A protein surface rich in aromatic and aliphatic side chains poses a problem of fit: a partner must cover the nonpolar groups without crowding them, while satisfying the hydroxyls and charges scattered among them. The target here, a bacterial TaqI-like C-terminal specificity domain-containing protein, presents such a surface on its helices and adjoining loops, and the binder is a nanobody. Every structure and every verdict on binding that follows comes from computation, not from experiment.

The target sequence is: MIRRRGIRVQYICGLLNSKLLDFYFKIVTTTFNSGYFAANKQYVEKLPIRTINFSDPADVARHDRMVALVQSMLTLHKQSAAARLPDEKERITRQIQTTDRQIDKLVYQLYNLTPAEIAIVEGSS

The starting nanobody is: QVQLVESGGGSVQAGGSLRLSCAASGSTSGIIMYGWFRQAPGKEREGVAALSRLIGFLYYADSVKGRFTVSLDNAKNTVYLQMNSLKPEDTALYYCAALDIELYRRNPDGRMSYWGQGTQVTVSA

A model of the two together, with the target as the first chain:
Amino acid sequence: MIRRRGIRVQYICGLLNSKLLDFYFKIVTTTFNSGYFAANKQYVEKLPIRTINFSDPADVARHDRMVALVQSMLTLHKQSAAARLPDEKERITRQIQTTDRQIDKLVYQLYNLTPAEIAIVEGSS
Amino acid sequence: QVQLVESGGGSVQAGGSLRLSCAASGSTSGIIMYGWFRQAPGKEREGVAALSRLIGFLYYADSVKGRFTVSLDNAKNTVYLQMNSLKPEDTALYYCAALDIELYRRNPDGRMSYWGQGTQVTVSA
């Protein structure tokens, strides 16, 4: 039996491309370019990846779900690029949007955001 | 409005430790990042450490890395700066600052939204 050990790259990609981490990427970039902190882009590269407790089956399930969502997203983007018909491309676009929302919802769960905090990130406050 | 009140400053011999506290009160739900800054006589104010509230991003200036630790107690809305292995070069007025998302969105220049009055740290050779 081959066991997966450690965090998969798809998990990291899902986090880094989420609304939550994008929100902070922009804020950190702006704040550190203002001259109050040392202007150094390496700090943006150090945005924290939420680790996974592999002894907790629920946490492993969250990791594995993220991996699956990211794989689905990659497949959808390949399909979108190959699509020739406007109706087909529109359908795939809606599927991408739905998958994207599912990734963001999972990221909010992984970082334990409250509904009020989600509203802050999404700009609904 | 948010008020930031620092405490824990004082005089210490080189090699000693101090812990600074910054209590945030008022409308704190919109704060997305806290920072510690310092200003030594004749020098510009510099960022020492920063912490994001929602994802746990941490920043330390190179001059304090490994010696200083920033942390947040969300329940108390209190930010701490643990300063170990203090050097005479660490002598400065230390400020707590906070970034509010609503004020940031109105003017995204990366300047902190609120500042404390500062607490003096003096390190004797």

Residues are numbered sequentially along each chain, not by an antibody scheme. In the starting model, Ile32 of CDR1 and Ser52, Leu54 and Ile55 of CDR2 gather around the target's Tyr24, while the binder's Arg53 forms a salt bridge with target Glu117. Further along CDR2, Phe57 and Tyr59 both meet target Phe32 and Tyr43. The framework lies against the target loop bearing Tyr36 and Phe37, and CDR3 makes hydrogen bonds to target Thr30, Tyr36 and Ile120.

The first mutant, S52N, is computed to be unfavorable relative to the starting design. Asparagine rests against target Tyr24 as serine does, but the binder's Leu54 loses its backbone hydrogen bond to that tyrosine, and Arg53 loses its salt bridge. New nonpolar contacts elsewhere apparently do not repay these polar losses.

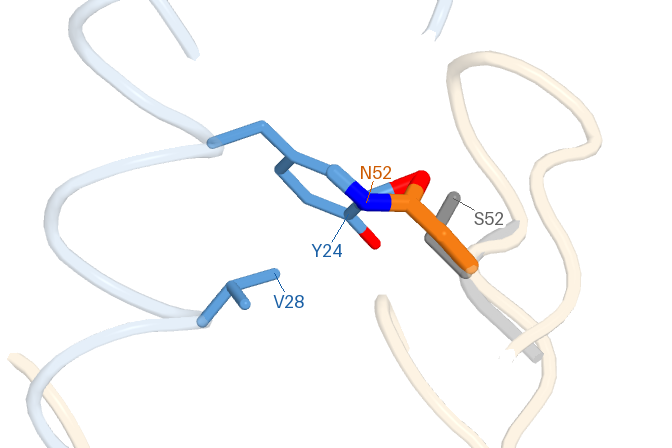
S52N beside target Tyr24 and Val28, with the old side chain in gray, the new one in orange and target residues in blue. Here and below, any dashes link polar atoms that lie close in one sampled model; only those that persist from model to model count as bonds in the text.

S52L leaves predicted binding about the same, so the starting design stands. Leucine keeps the contact with target Tyr24, and framework Trp115 gains one with target Tyr36. In exchange, the binder's Ile32 slips off Tyr24 and its Phe57 leaves target Phe32 and Tyr43, so gains and losses seem to cancel.

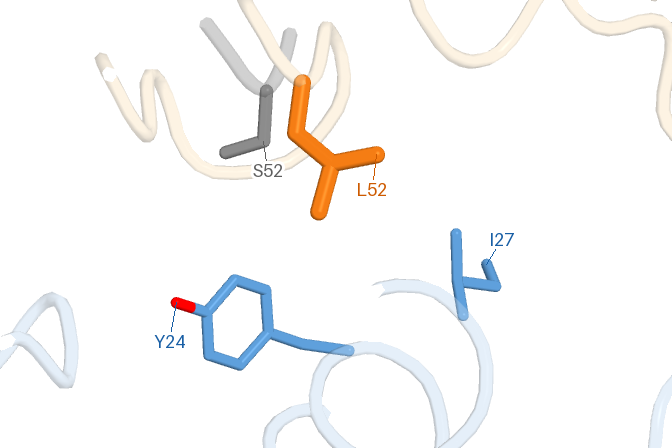
S52L with target Tyr24 and Ile27.

With S52W, the score is again roughly level with the start, and the substitution is not kept. The indole reaches beyond target Tyr24 to Ile27, Val28 and Thr31. This broader coverage is probably offset by the loss of the binder's Arg53 salt bridge and of the backbone hydrogen bond from its Ile32 to Tyr24.

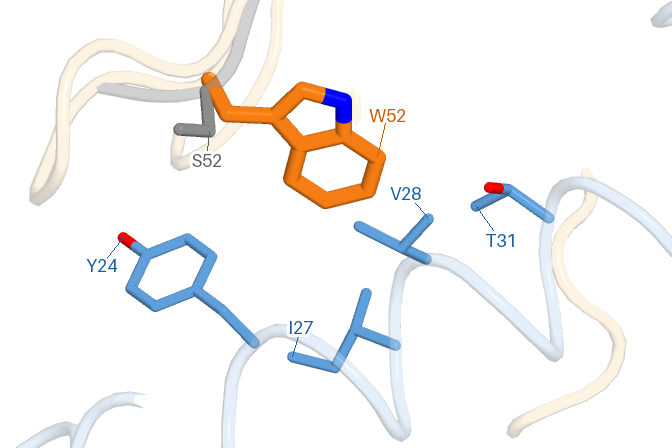
S52W among target Tyr24, Ile27, Val28 and Thr31.

Y59F, which removes a hydroxyl from CDR2, is computed to be about neutral. The ring stays on target Phe32 but trades target Phe37 and Tyr43 for Val28 and Val44, and the binder's nearby Phe57 also changes partners. This nonpolar patch appears to accept either arrangement, and tyrosine is retained.

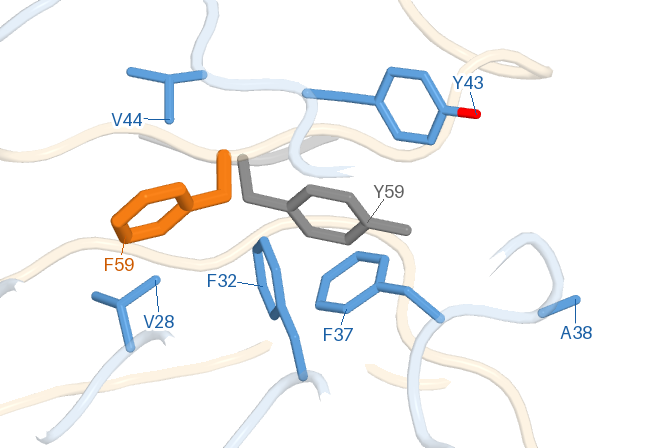
Y59F with target Val28, Phe32, Phe37, Ala38, Tyr43 and Val44.

In CDR1, M33V is inferior to the starting design by the score. Methionine only grazes target Ile27, Val28 and Thr31, and the shorter valine keeps just a faint contact with Ile27. The binder's adjacent Ile32 also stops leaning on target Tyr24, which suggests that a marginal residue can matter through the placement of its neighbor.

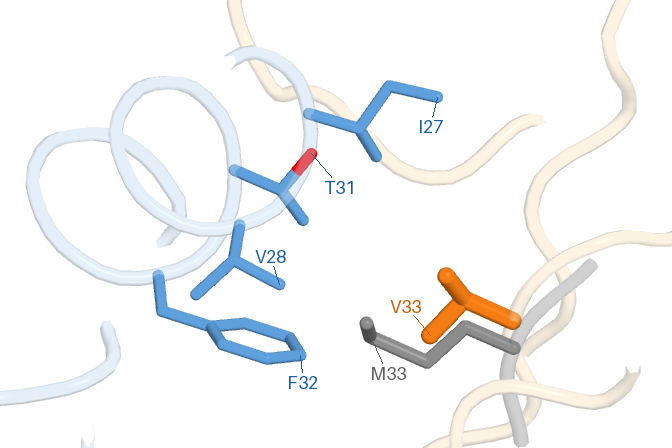
M33V near target Ile27, Val28, Thr31 and Phe32.

I32F is predicted to weaken binding greatly. The binder's isoleucine sits among target Phe23, Tyr24 and Ile27, with its backbone hydrogen-bonded to Tyr24. The mutant cannot be placed reliably on the target, so there are no new contacts to interpret, though a rigid aromatic ring may simply be the wrong shape for this spot.

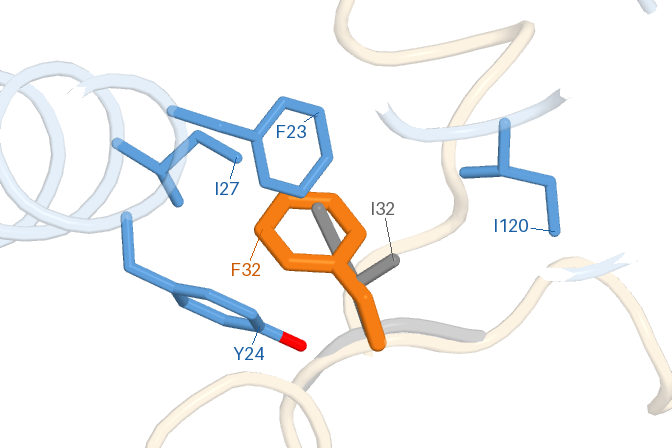
I32F laid onto the earlier design's pose, with target Phe23, Tyr24, Ile27 and Ile120.

F57V is predicted to strengthen binding and becomes the best design so far. Phenylalanine at this CDR2 position touches target Val28, Phe32, Tyr43, Leu47 and Pro48, whereas valine merely brushes Pro48. The gains lie elsewhere: the binder's Leu58 reaches target Val28, its Met33 settles on Thr31, and its Ser52 forms a hydrogen bond to Tyr24 as the one from the Leu54 backbone disappears. Removing the ring plausibly lets the surrounding residues seat better, so a side chain with many contacts is not necessarily the best occupant of its position.

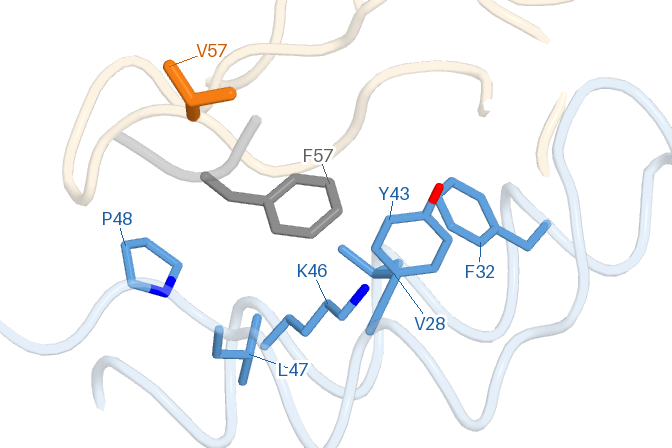
F57V with target Val28, Phe32, Tyr43, Lys46, Leu47 and Pro48.

Added to the Val57 design, S52I is computed to be unfavorable. Isoleucine still touches target Tyr24 but cannot reproduce serine's hydrogen bond to it, and finds no new partner. The binder also loses the Ile32 backbone bond to Tyr24 and the contact of Ile55 with target Leu20. Bulk that branches next to the backbone may push these neighbors out of position.

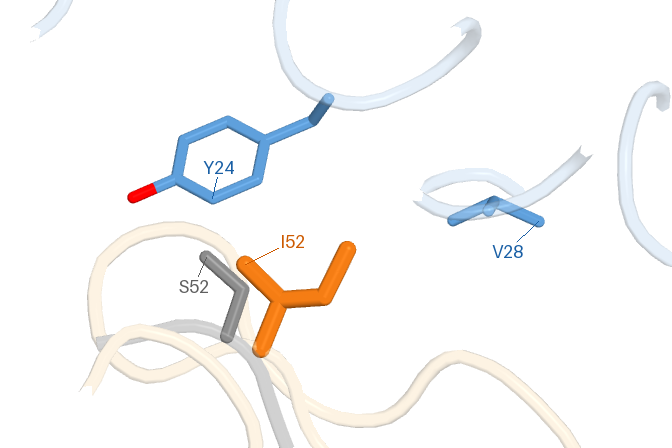
S52I beside target Tyr24 and Val28.

The mutant L54F is superior by the score, and is carried forward together with F57V. Leucine at this CDR2 position contacts target Leu20, Tyr24 and Glu117. Phenylalanine keeps all of these and extends to Leu113, Ile120 and Val121, with nothing lost elsewhere. The larger, flat side chain appears to fill a mostly nonpolar space between the target's helices that leucine covers only in part.

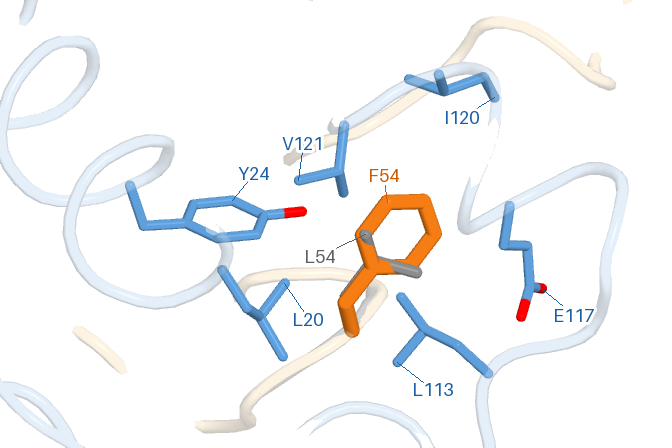
L54F among target Leu20, Tyr24, Leu113, Glu117, Ile120 and Val121.

Against this new best design, I32H is computed to be strongly unfavorable. Histidine hydrogen-bonds to target Tyr24 and lies against it and Glu117, but abandons Phe23 and Ile27. The binder's Phe54 also loses target Ile120 and Val121. A polar ring seems a poor replacement for aliphatic contact here, and as with phenylalanine, its shape may be part of the problem.

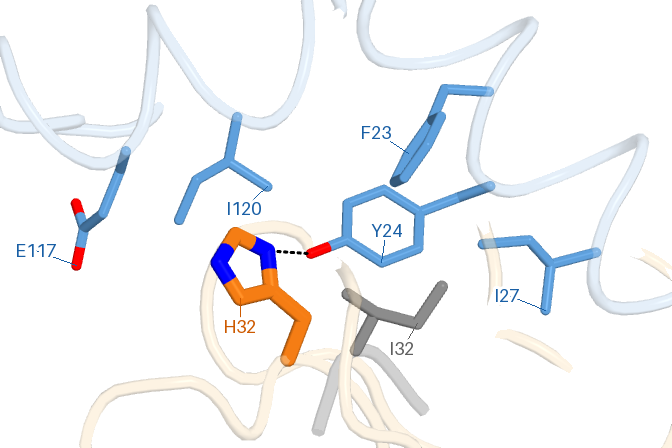
I32H with target Phe23, Tyr24, Ile27, Glu117 and Ile120.

In CDR3, R105I is predicted to weaken binding sharply. Arginine donates a hydrogen bond to the backbone of target Ile120, which an isoleucine side chain cannot do. Losing that anchor is a reasonable explanation, but the mutant yields no trustworthy model of the complex in which to check it.

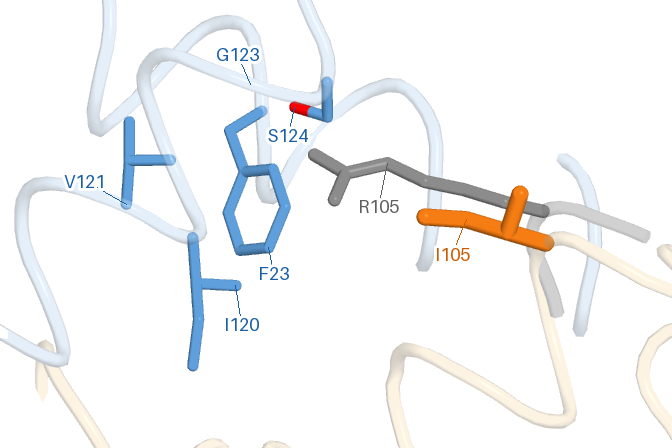
R105I near target Phe23, Ile120, Val121, Gly123 and Ser124.

By the score, V57L is inferior to the best design so far. Leucine, like valine, makes only glancing contact with target Pro48, and no other interaction changes. The contacts do not explain the result, although it agrees with the earlier preference for valine over a larger residue.

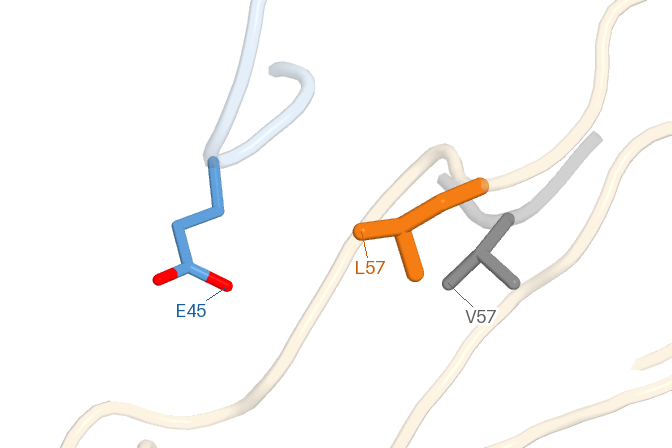
V57L with target Glu45.

Y104L is computed to be highly unfavorable. The CDR3 tyrosine lies against target Ile27 and Thr30 and hydrogen-bonds to the threonine, while leucine retains only the Ile27 contact. The binder's Phe54 also loses target Ile120. Tyrosine probably suits this spot by combining a nonpolar ring with a polar tip, though this mutant does not separate their contributions.

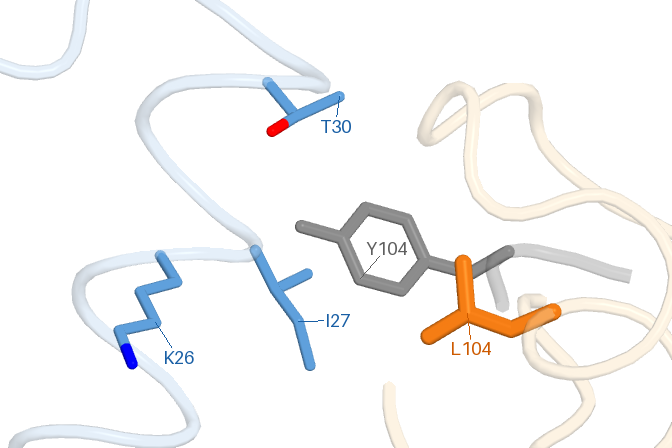
Y104L beside target Lys26, Ile27 and Thr30.

I55L, an exchange of isomers in CDR2, is far inferior by the score. Leucine preserves the contacts with target Leu20, Leu21, Tyr24 and Tyr111 but misses Pro48, and the salt bridge from the binder's Arg53 to target Glu117 breaks. Since size and hydrophobicity hardly change, the position of the branch is the likely cause.

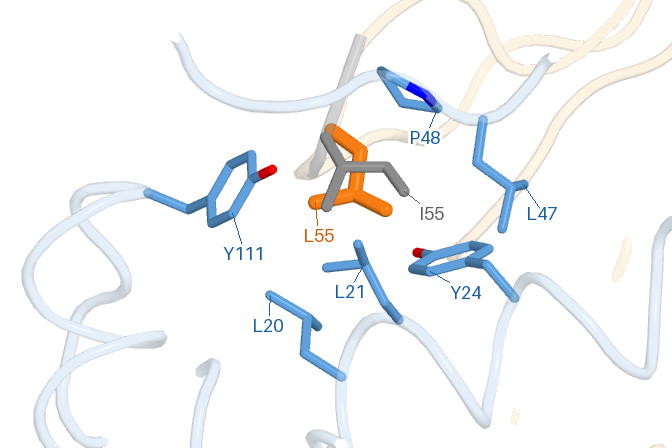
I55L among target Leu20, Leu21, Tyr24, Leu47, Pro48 and Tyr111.

S52L, now made on the design carrying L54F+F57V, is predicted to strengthen binding and is kept. Leucine gives up serine's hydrogen bond to target Tyr24 but touches both Tyr24 and Val28. The backbones of the binder's Arg53 and Phe54 form hydrogen bonds to Tyr24 instead, and its Ile32 regains nonpolar contact with that residue. A potentially repulsive approach between framework Lys65 and target Lys46 also disappears. The same substitution is neutral in the starting design, so its value depends on Val57, Phe54 or both. One possibility is that removing Phe57 frees room near target Val28.

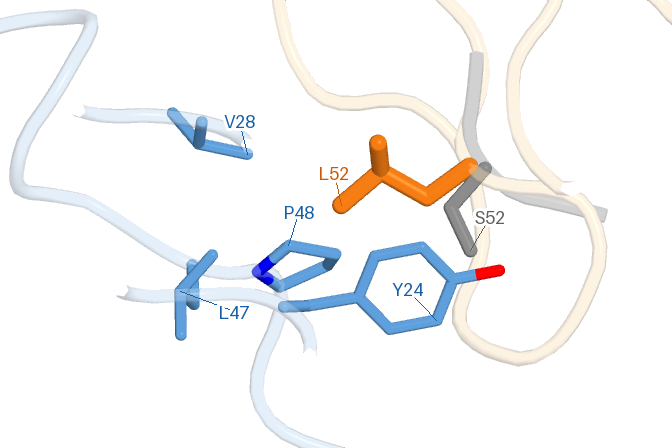
S52L with target Tyr24, Val28, Leu47 and Pro48.

Compared with that design, F54Y is computed to be unfavorable. Tyrosine holds on to target Tyr24, Leu113, Glu117 and Val121 but loses Leu20 and Ile120. The backbone bonds from binder positions 53 and 54 to Tyr24 vanish, as does the Arg53 salt bridge, and new CDR3 contacts do not compensate. Accommodating a hydroxyl in these largely nonpolar surroundings probably displaces the loop.

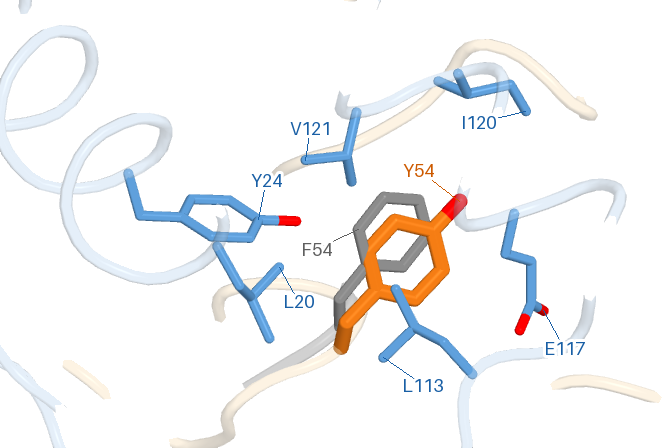
F54Y among target Leu20, Tyr24, Leu113, Glu117, Ile120 and Val121.

I55R is predicted to weaken binding severely. In the best design so far, this isoleucine is surrounded by target Leu20, Tyr24, Leu47, Pro48 and Tyr111. No dependable binding geometry emerges for the mutant, but a long, charged side chain would be expected to fit poorly in a nonpolar site that disfavors even leucine.

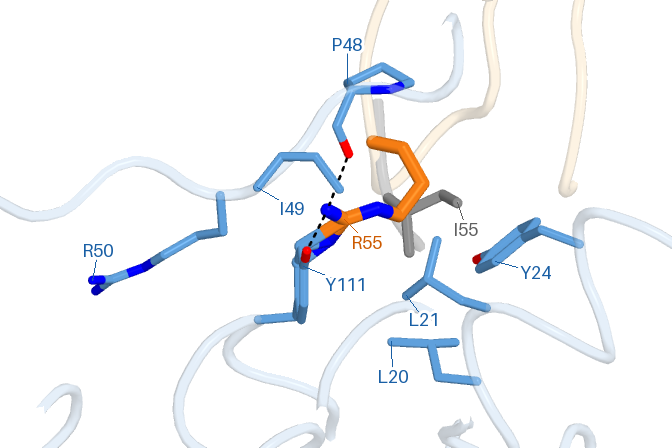
I55R with target Leu20, Leu21, Tyr24, Pro48, Ile49, Arg50 and Tyr111.

The best design overall is S52L+L54F+F57V, which is far superior to the start by the score and has a confidently predicted interface.

Its sequence is: QVQLVESGGGSVQAGGSLRLSCAASGSTSGIIMYGWFRQAPGKEREGVAALLRFIGVLYYADSVKGRFTVSLDNAKNTVYLQMNSLKPEDTALYYCAALDIELYRRNPDGRMSYWGQGTQVTVSA

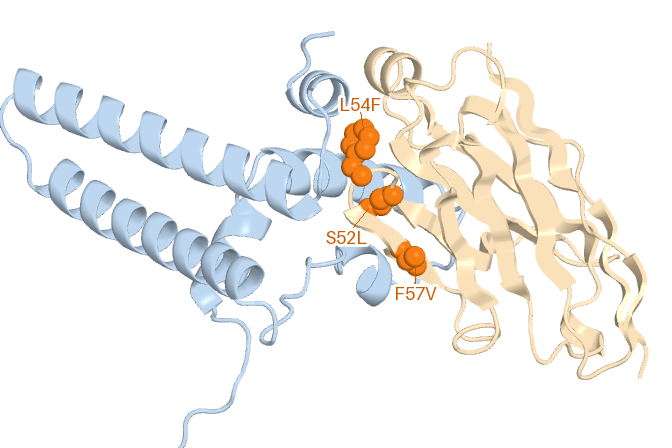
The whole final complex, with the target in pale blue, the binder in pale orange and the side chains changed by S52L+L54F+F57V as orange spheres.

The predictions favor a binder that surrounds target Tyr24 with closely fitted nonpolar side chains while offering it hydrogen bonds from the backbone. On the binder, this means isoleucine at 32 against target Phe23 and Ile27, phenylalanine at 54 reaching target Leu113, Ile120 and Val121, and isoleucine at 55 against target Leu20, Pro48 and Tyr111. Binder position 57 does best with the small valine, and once Val57 and Phe54 are present, leucine is preferred at 52.

Around this core, the favored design keeps polar links from its Arg53 to target Glu117, from its Tyr104 to target Thr30 and from its Arg105 to the backbone of target Ile120. Methionine is preferred to valine at binder position 33, and either tyrosine or phenylalanine serves at 59 in the starting design. The framework and CDR3 also cover target Tyr36 and Phe37, through residues that no mutant tests directly.

The predictions argue against a phenyl or imidazole ring at binder position 32, asparagine or isoleucine at 52, an added hydroxyl at 54, altered branching or charge at 55, extra bulk at 57, and aliphatic replacements for the hydrogen-bonding residues at 104 and 105. Added nonpolar surface is predicted to help where it fits the target and leaves the neighboring polar groups with partners.